The target is an addiction module toxin of the RelE/StbE family, from an unclassified member of the Parcubacteria group.

Target sequence: MSNFNILYSTAFSRDAKKLRKKDKKVTEIIETASEILQHNPFNGEQLKNIKKLVDVEKGDGQWRIRFGDYRIRYDVIGKDVALHSIKNRKDIYR

Starting nanobody, numbered sequentially along the chain: EVQLVESGGGLVQAGESLRLSCAASGSDSPALWMGWYRQPPGKQREGVAAIFKTGKPIYAESVKGRFAISKANAKNTVYLQMNSLRPEDTAVYYCKVLIETDIYWGQGTQVTVSS

Backbone model:
């Protein structure tokens, strides 16, 4: 059973749409991320690809899950996991 | 290079059991997440069961109590014990593993349950 609801922000959905056009893997990455985060959005199951970021404001994606060159930022609010962005590593500071 | 090999599928009658296995080769890193997914004829692929590296299992409601997922610690191998099979369990079953940050899929194994 999932313990958390995944919420997709408008910005996340827009970014995901653009990335899916460039890379077929993006759909699979989002599906797998949602599956994992529904059950454990923290690193309590020793998920090495999940990290809580330092000095990030609530609502700006305090958490990150990584798949290859892609990073998904999210926040956990009660039982909700709000996905804020998906970015390719190369594009993060552009 | 990582490869996944599924086995254990076949044709059985309703009420019988099957055990699927999926072995991941080509990596010394333990899988963080391993799961079984199925694609019924003419339908979208759906999740069946998954297991974290720690051994915590997760089940779809439709299989809870009938199926059991487990893993072998040393070999990046995941198992699915499927009991009390029903015709609606008929599908191609796929394993998926997450090793480090990369996702890998098996080739699929057919399970057919006749009434």
């Amino acid at each position: 059973m999932s313990n958390f609801n995944i919420l997709y922000s408008t910005a996340f959905s827009r970014d995901a749409k653009k990335l899916r056009k460039k890379d077929k893997k993006v759909t699979e990455i989002i599906e797998t991320a949602s599956e994992i985060l529904q059950h454990n959005p923290f690193n309590g199951e020793q998920l090495k690809n999940i990290k809580k970021l330092v000095d990030v404001e609530k609502g700006d994606g305090q958490w990150r899950i990584r798949f290859g060159d892609y990073r998904i930022r999210y926040d956990v609010i009660g039982k909700d996991v709000a996905l804020h962005s998906i970015k390719n590593r190369k594009d993060i500071y552009r | 290079e990582v490869q996944l090999v599924e086995s254990g599928g076949g044709l059985v009658q309703a009420g019988e059991s099957l055990r699927l296995s999926c072995a991941a080769s080509g990596s010394d890193s333990p899988a963080l997440w391993m799961g079984w997914y199925r694609q019924p004829p003419g339908k979208q692929r759906e999740g069946v069961a998954a297991i974290f590296k720690t051994g915590k299992p997760i089940y779809a409601e439709s299989v809870k109590g009938r199926f059991a997922i487990s893993k072998a610690n040393a070999k990046n191998t995941v198992y699915l014990q499927m009991n009390s099979l029903r015709p609606e369990d008929t599908a191609v079953y796929y394993c998926k593993v997450l090793i480090e940050t990369d996702i890998y899929w098996g080739q699929g194994t057919q399970v057919t349950v006749s009434s």

Every structure and outcome here is computed, and none has been measured.

Is T101W good or bad for binding? Thr101, in the nanobody's CDR3 loop, rests against the target's Arg66 and Phe67 and hydrogen-bonds to the backbone of Gly68. The prediction is good, by a large margin, and this candidate becomes the parent sequence for further substitutions. Trp101 keeps a backbone hydrogen bond to Gly68 and lies against the target's Lys48, Asn49 and Arg66, so its longer reach probably helps. Elsewhere, binder Leu32 meets target Asn49, and binder Lys56 gains a salt bridge to target Glu45.

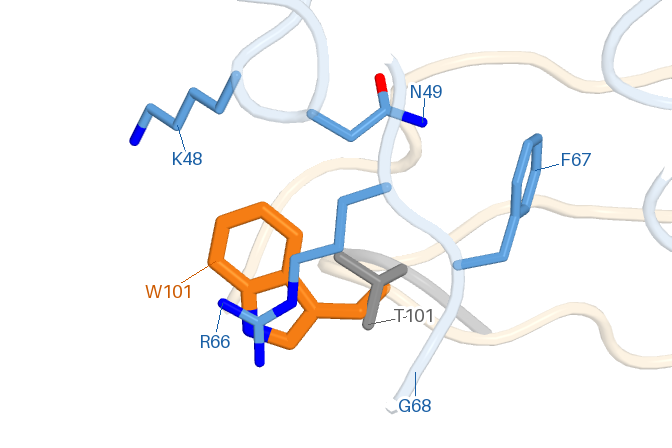
T101W, with the old side chain in gray, the new one in orange, and target Lys48, Asn49, Arg66, Phe67 and Gly68 in blue. Here and below, any dashes link polar atoms that lie close in one sampled model; the discussion ignores those that don't recur across predictions.

Does K56N strengthen or weaken the complex? Lys56, in CDR2, leans on target Glu45 and forms that salt bridge. The substitution weakens the modelled complex and is dropped. Asn56 still touches Glu45 and hydrogen-bonds to it, but a neutral amide seems a poor replacement for a complementary charge.

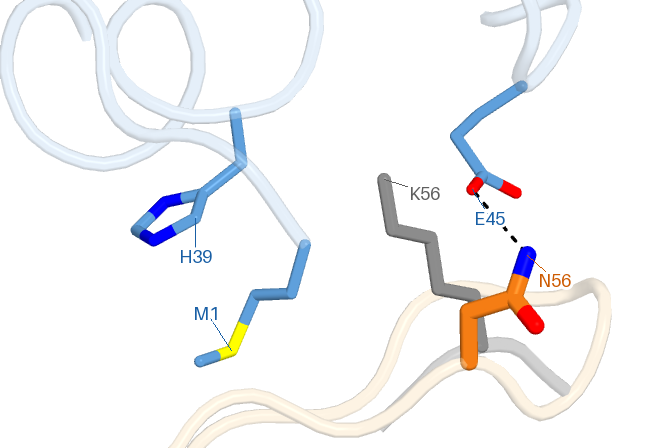
K56N beside target Met1, His39 and Glu45.

Does W33Y retain, exceed or fall short of the parent sequence's binding? Trp33, in CDR1, sits against Glu35 and Ile36 on a target helix. Predicted binding exceeds the parent's, and W33Y is carried forward. Tyr33 stays against Ile36 and adds a hydrogen bond to Glu35, suggesting that a ring tipped with a hydroxyl suits this partly greasy, partly acidic patch. Binder Lys53 also settles against target Gln46 and bonds to its backbone.

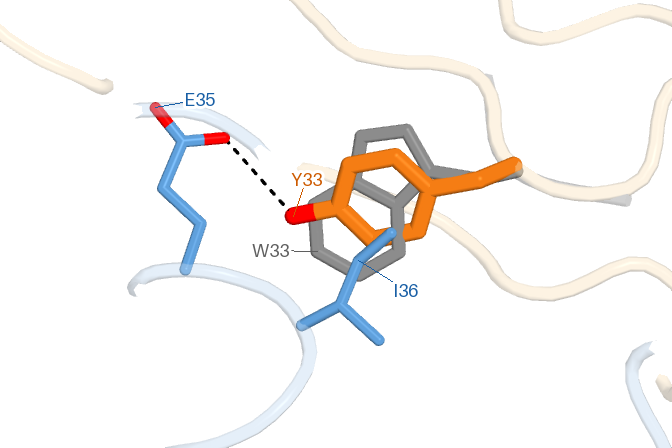
W33Y beside target Glu35 and Ile36.

Does W101S improve recognition of the target? The binder's Trp101 touches target Lys48, Asn49 and Arg66 and pairs with the Gly68 backbone. No, computed recognition worsens sharply, and the parent sequence stands. Ser101 contacts Arg66 and Phe67 and hydrogen-bonds to Arg66 and Gly68, but cannot reach Lys48 or Asn49. Binder Lys53 also loses its bond to target Gln46. In this setting, the new bonds apparently fail to cover the losses.

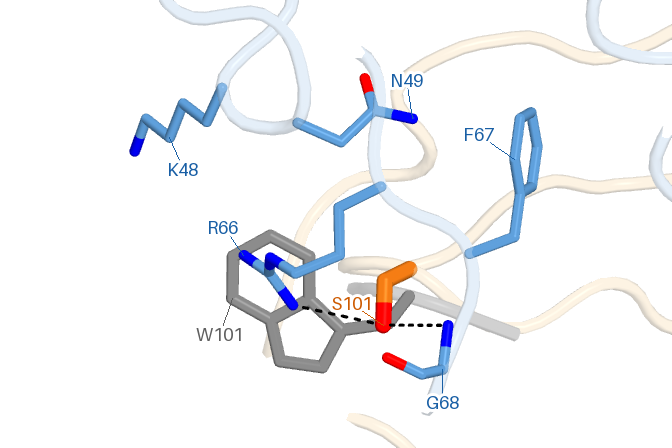
W101S among target Lys48, Asn49, Arg66, Phe67 and Gly68.

Is a candidate combining Y33D, K56R and I103R predicted to bind more or less avidly than the parent sequence? The binder's Tyr33 meets target Glu35 and Ile36, its Lys56 pairs with Glu45, and its Ile103, in CDR3, nestles among Glu28, Ile29, Thr32 and Phe67. It is predicted to bind far less avidly and is set aside. No reliable placement on the target emerges. An acid beside Glu35 or a charge in Ile103's partly hydrophobic niche could be responsible, but this candidate cannot separate the effects.

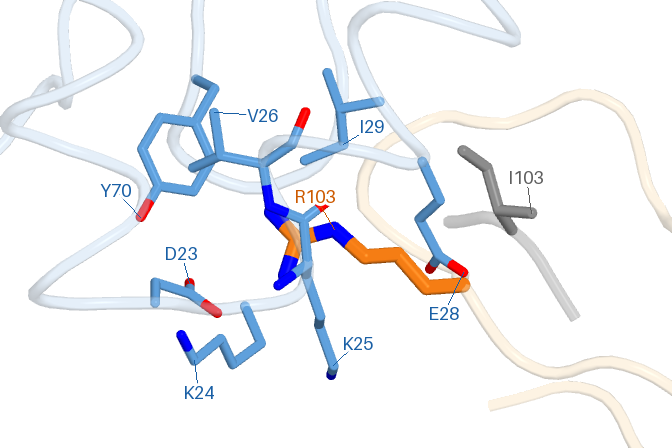
I103R, with the variant laid onto the parent's pose, near target Lys25, Val26, Glu28, Ile29 and Tyr70.

Is L98F good or bad for binding? Leu98, in CDR3, presses against target Phe67. The prediction is very bad, so leucine stays. Phe98 keeps that contact and adds target Asn49, while binder Lys53 parts from target Gln46. The bulkier ring may nudge the rest of the interface out of its fit.

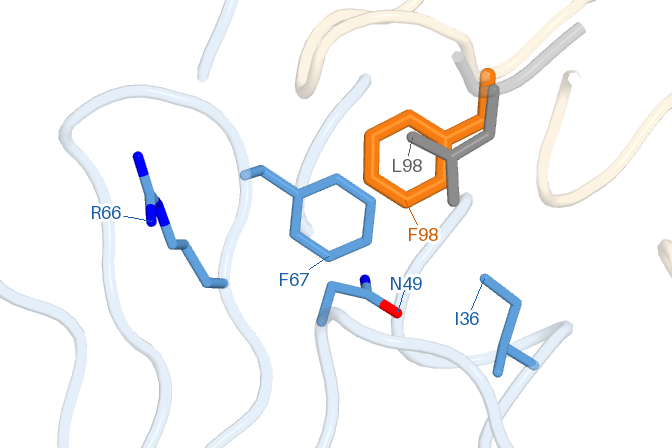
L98F near target Ile36, Asn49, Arg66 and Phe67.

Does K96N strengthen or weaken the complex? Lys96, in CDR3, hydrogen-bonds to target Thr32 and forms a salt bridge with Glu35. The substitution greatly weakens the predicted complex and is not kept. The nanobody's position becomes uncertain, so new contacts cannot be read. Shorter and uncharged, asparagine presumably cannot reproduce lysine's hold on the helix.

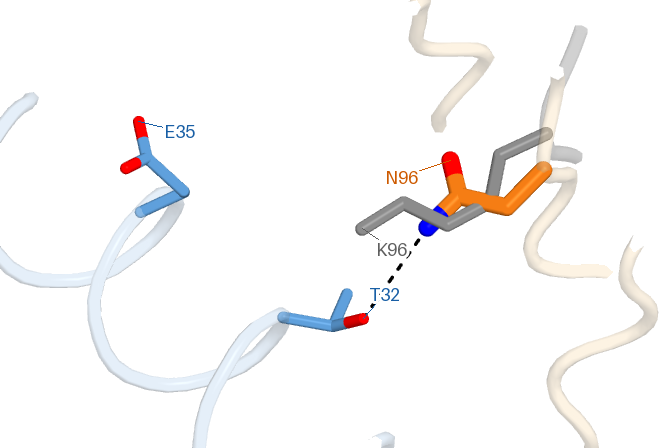
K96N beside target Thr32 and Glu35.

With Tyr33 now in the binder, does K56N retain, exceed or fall short of the parent sequence's binding? Lys56 still lies against target Glu45 in a salt bridge. Expected binding falls far short, and lysine remains. Asn56 again trades the salt bridge for a hydrogen bond, and this time binder Lys53 also loses touch with target Gln46, which may account for the larger penalty.

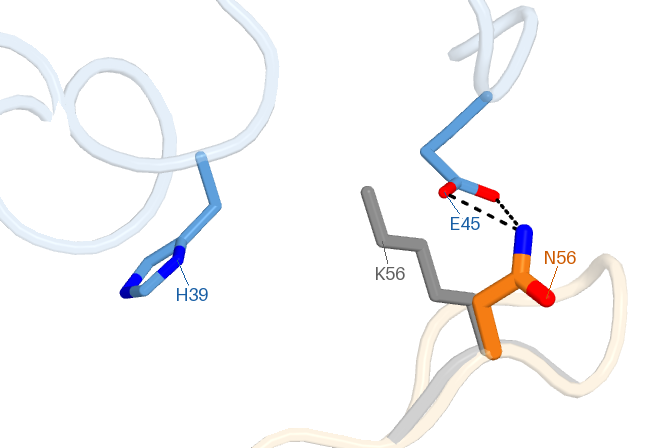
K56N beside target His39 and Glu45.

Do L32I, K96T and I103L together improve recognition? The binder's Leu32, in CDR1, touches target Leu47, Lys48 and Asn49, its Lys96 bonds to Thr32 and Glu35, and its Ile103 contacts Glu28, Ile29, Thr32 and Phe67. No, predicted recognition is much worse, and none is kept. The candidate has no dependable bound arrangement. Losing Lys96 is a plausible cause given K96N, though the two changes of shape could also matter.

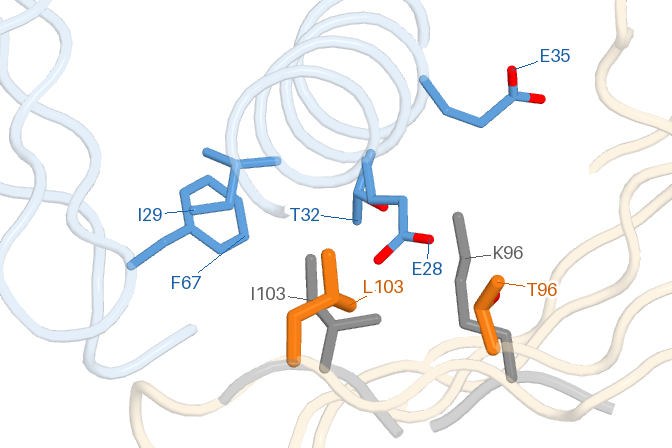
I103L and K96T near target Glu28, Ile29, Thr32, Glu35 and Phe67.

With Y33D alone, is the nanobody expected to bind more or less avidly? Tyr33 hydrogen-bonds to target Glu35 and rests on Ile36. Far less avidly, the prediction says, so tyrosine stays. The modelled complex is too uncertain to show contacts, but aspartate would remove the ring from Ile36 and probably repel Glu35. This substitution alone could have sunk the earlier combination containing it.

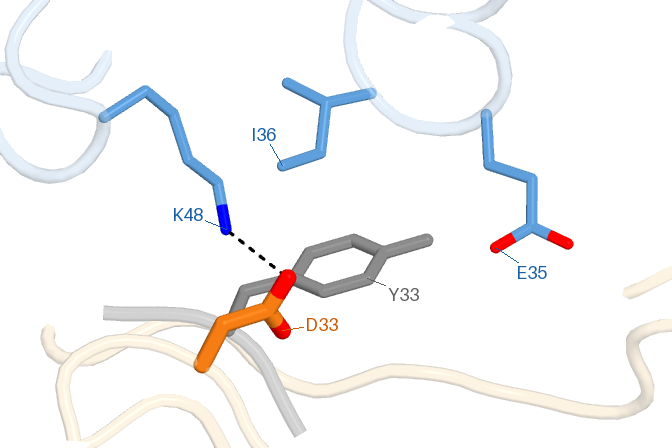
Y33D near target Glu35, Ile36 and Lys48.

Is K56Q good or bad for binding? It replaces the binder lysine paired with target Glu45 with an amide longer than asparagine. The computed effect is very bad, and the parent sequence is unchanged. No convincing docking is found. Since both amides fare poorly, the missing positive charge is the likely common problem.

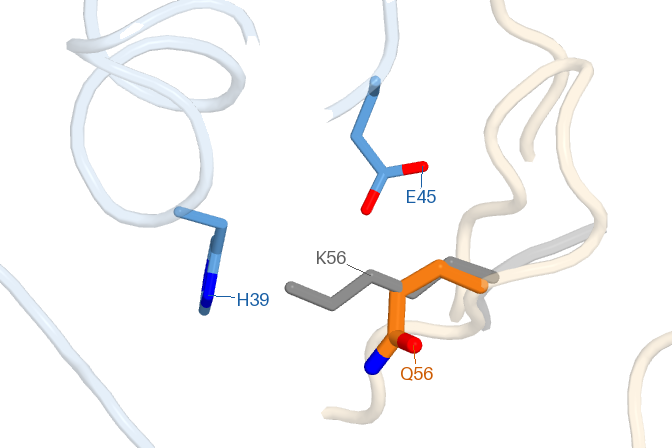
K56Q beside target His39 and Glu45.

Does F52Y strengthen or weaken the complex? Phe52, in CDR2, is surrounded by target His39, Asn40, Glu45 and Leu47. The substitution weakens the modelled complex severely and is discarded. Tyr52 keeps Glu45 and Leu47 but loses His39 and Asn40, and binder Lys53 comes away from target Gln46. The site may simply lack room for the hydroxyl.

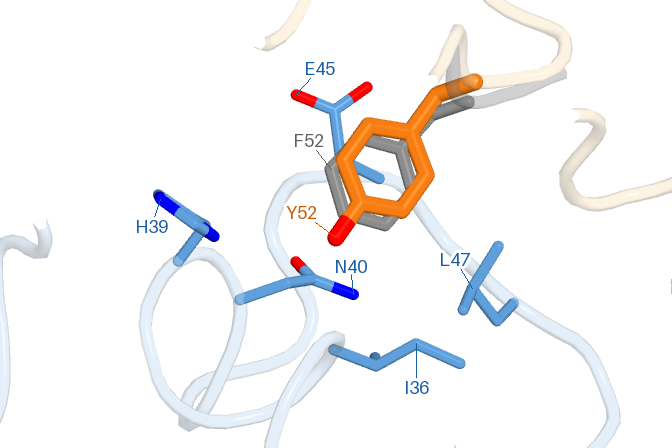
F52Y among target Ile36, His39, Asn40, Glu45 and Leu47.

Does a candidate with P30T, K53V and W101S retain, exceed or fall short of the parent sequence's binding? The binder's Pro30, in CDR1, has no lasting target contact. Its Lys53, in CDR2, touches target Gln46 and bonds to that residue's backbone, and its Trp101 meets target Lys48, Asn49, Arg66 and Gly68. Predicted binding exceeds the parent's, and all three substitutions are carried forward.

Thr30 likewise makes no consistent contact, Val53 only grazes target Glu45 and Leu47, and Ser101 again engages Arg66, Phe67 and Gly68. Binder Trp105 now leans on target Glu28, while binder Leu32 leaves target Lys48. Because W101S alone hurts this same parent, the gain presumably depends on one or both of its companions. Binder Lys53 lies near the like-charged target Lys48 in the starting design, so removing it might ease repulsion, but the contacts do not clearly explain the result.

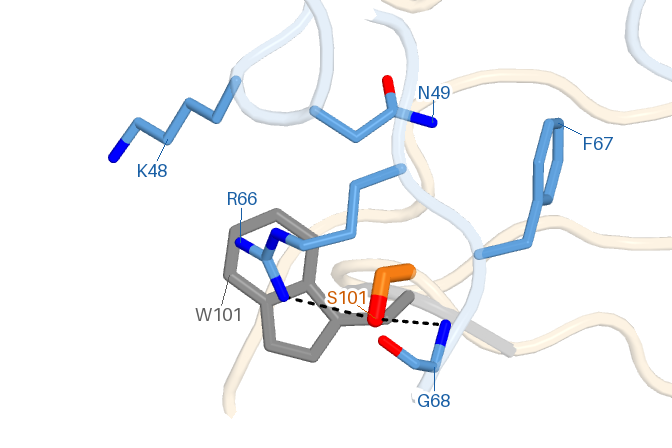
W101S within the combined candidate, near target Lys48, Asn49, Arg66, Phe67 and Gly68.

Does Y33K improve recognition of the target? The binder's Tyr33 still bonds to target Glu35 and covers Ile36. No, modelled recognition deteriorates greatly, and the substitution is rejected. The nanobody docks differently, with Lys33 forming a salt bridge to target Glu28. Opposite charge alone apparently cannot replace the ring beside Glu35 and Ile36.

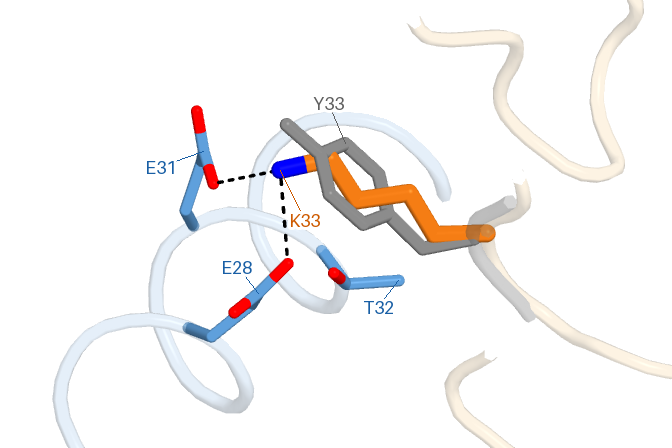
Y33K, with the old binder laid onto the new pose, near target Glu28, Glu31 and Thr32.

Is the Y33Q candidate predicted to bind more or less avidly than the parent sequence? Here a neutral amide takes tyrosine's place against target Glu35 and Ile36. The candidate is expected to bind much less avidly, so Tyr33 remains. Gln33 merely brushes those residues, binder Leu32 loses target Leu47, and binder Phe52 loses target Asn40 and Glu45. The aromatic ring probably helps seat its neighbors as well as itself.

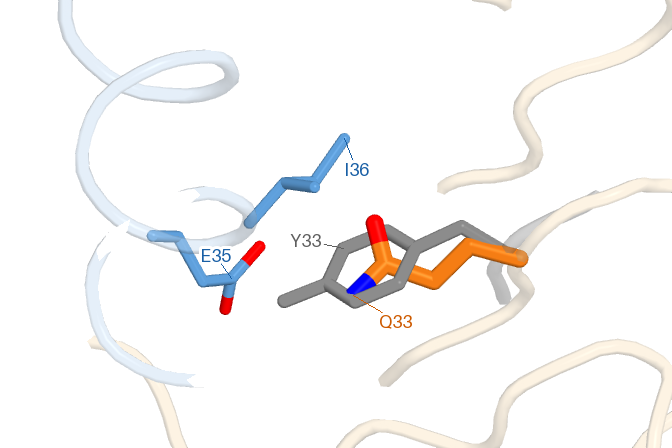
Y33Q beside target Glu35 and Ile36.

Is V53P good or bad for binding? The binder's Val53 makes only glancing contact with target Glu45 and Leu47. The prediction is bad, and valine stays. Pro53 sits more firmly on Leu47, but binder Leu32 loses its own contact with that residue. Proline's constrained backbone may shift CDR2 at the neighboring loop's expense.

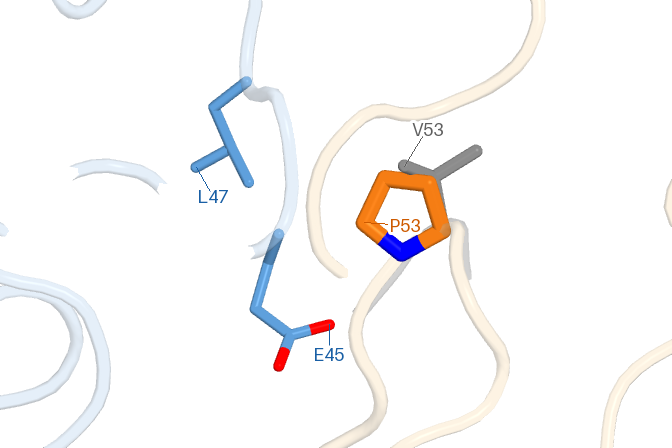
V53P beside target Glu45 and Leu47.

The best design overall carries P30T, W33Y, K53V and T101S relative to the start, and its predicted binding is far better.

Final sequence: EVQLVESGGGLVQAGESLRLSCAASGSDSTALYMGWYRQPPGKQREGVAAIFVTGKPIYAESVKGRFAISKANAKNTVYLQMNSLRPEDTAVYYCKVLIESDIYWGQGTQVTVSS

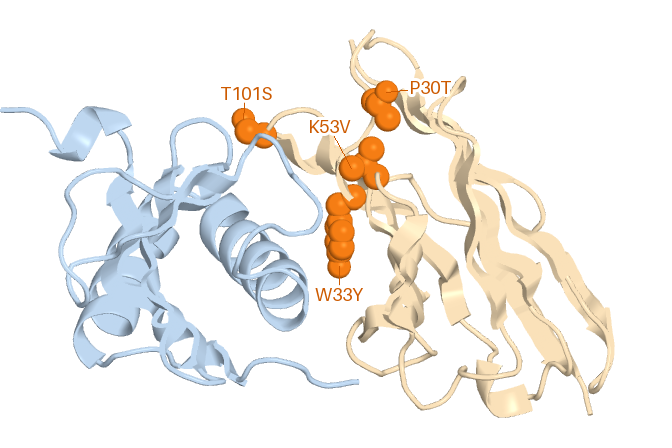
The whole final complex, with the target in pale blue, the binder in pale orange and the side chains that differ from the start as orange spheres.

The predictions favor a binder that grips the target's helix with both polar and hydrophobic groups. Lysine at 96 bonds to target Thr32 and Glu35, and the binder's Tyr33 and framework Tyr37 also hydrogen-bond to Glu35. Position 33 seems to need an aromatic ring over Ile36, with tyrosine ahead of tryptophan. The binder's Leu98 and Ile103 cover target Phe67, and its Trp105 meets Glu28, although Tyr37 and Trp105 are never varied and Ile103 changes only in combinations.

Around target His39, Glu45 and Leu47, the predictions favor phenylalanine at 52 and lysine at 56. That lysine may offer more than charge, since in the final complex it touches Glu45 without the salt bridge and hydrogen-bonds to the His39 backbone. Position 101 pairs with the target's Gly68 backbone, and its preferred side chain depends on context: tryptophan does best alongside the binder's Pro30 and Lys53, while serine works alongside Thr30 and Val53.

The changes to avoid, by these predictions, are neutral replacements for the binder's Lys56 or Lys96, charged or amide side chains at 33, extra bulk at 52 or 98, and proline at 53.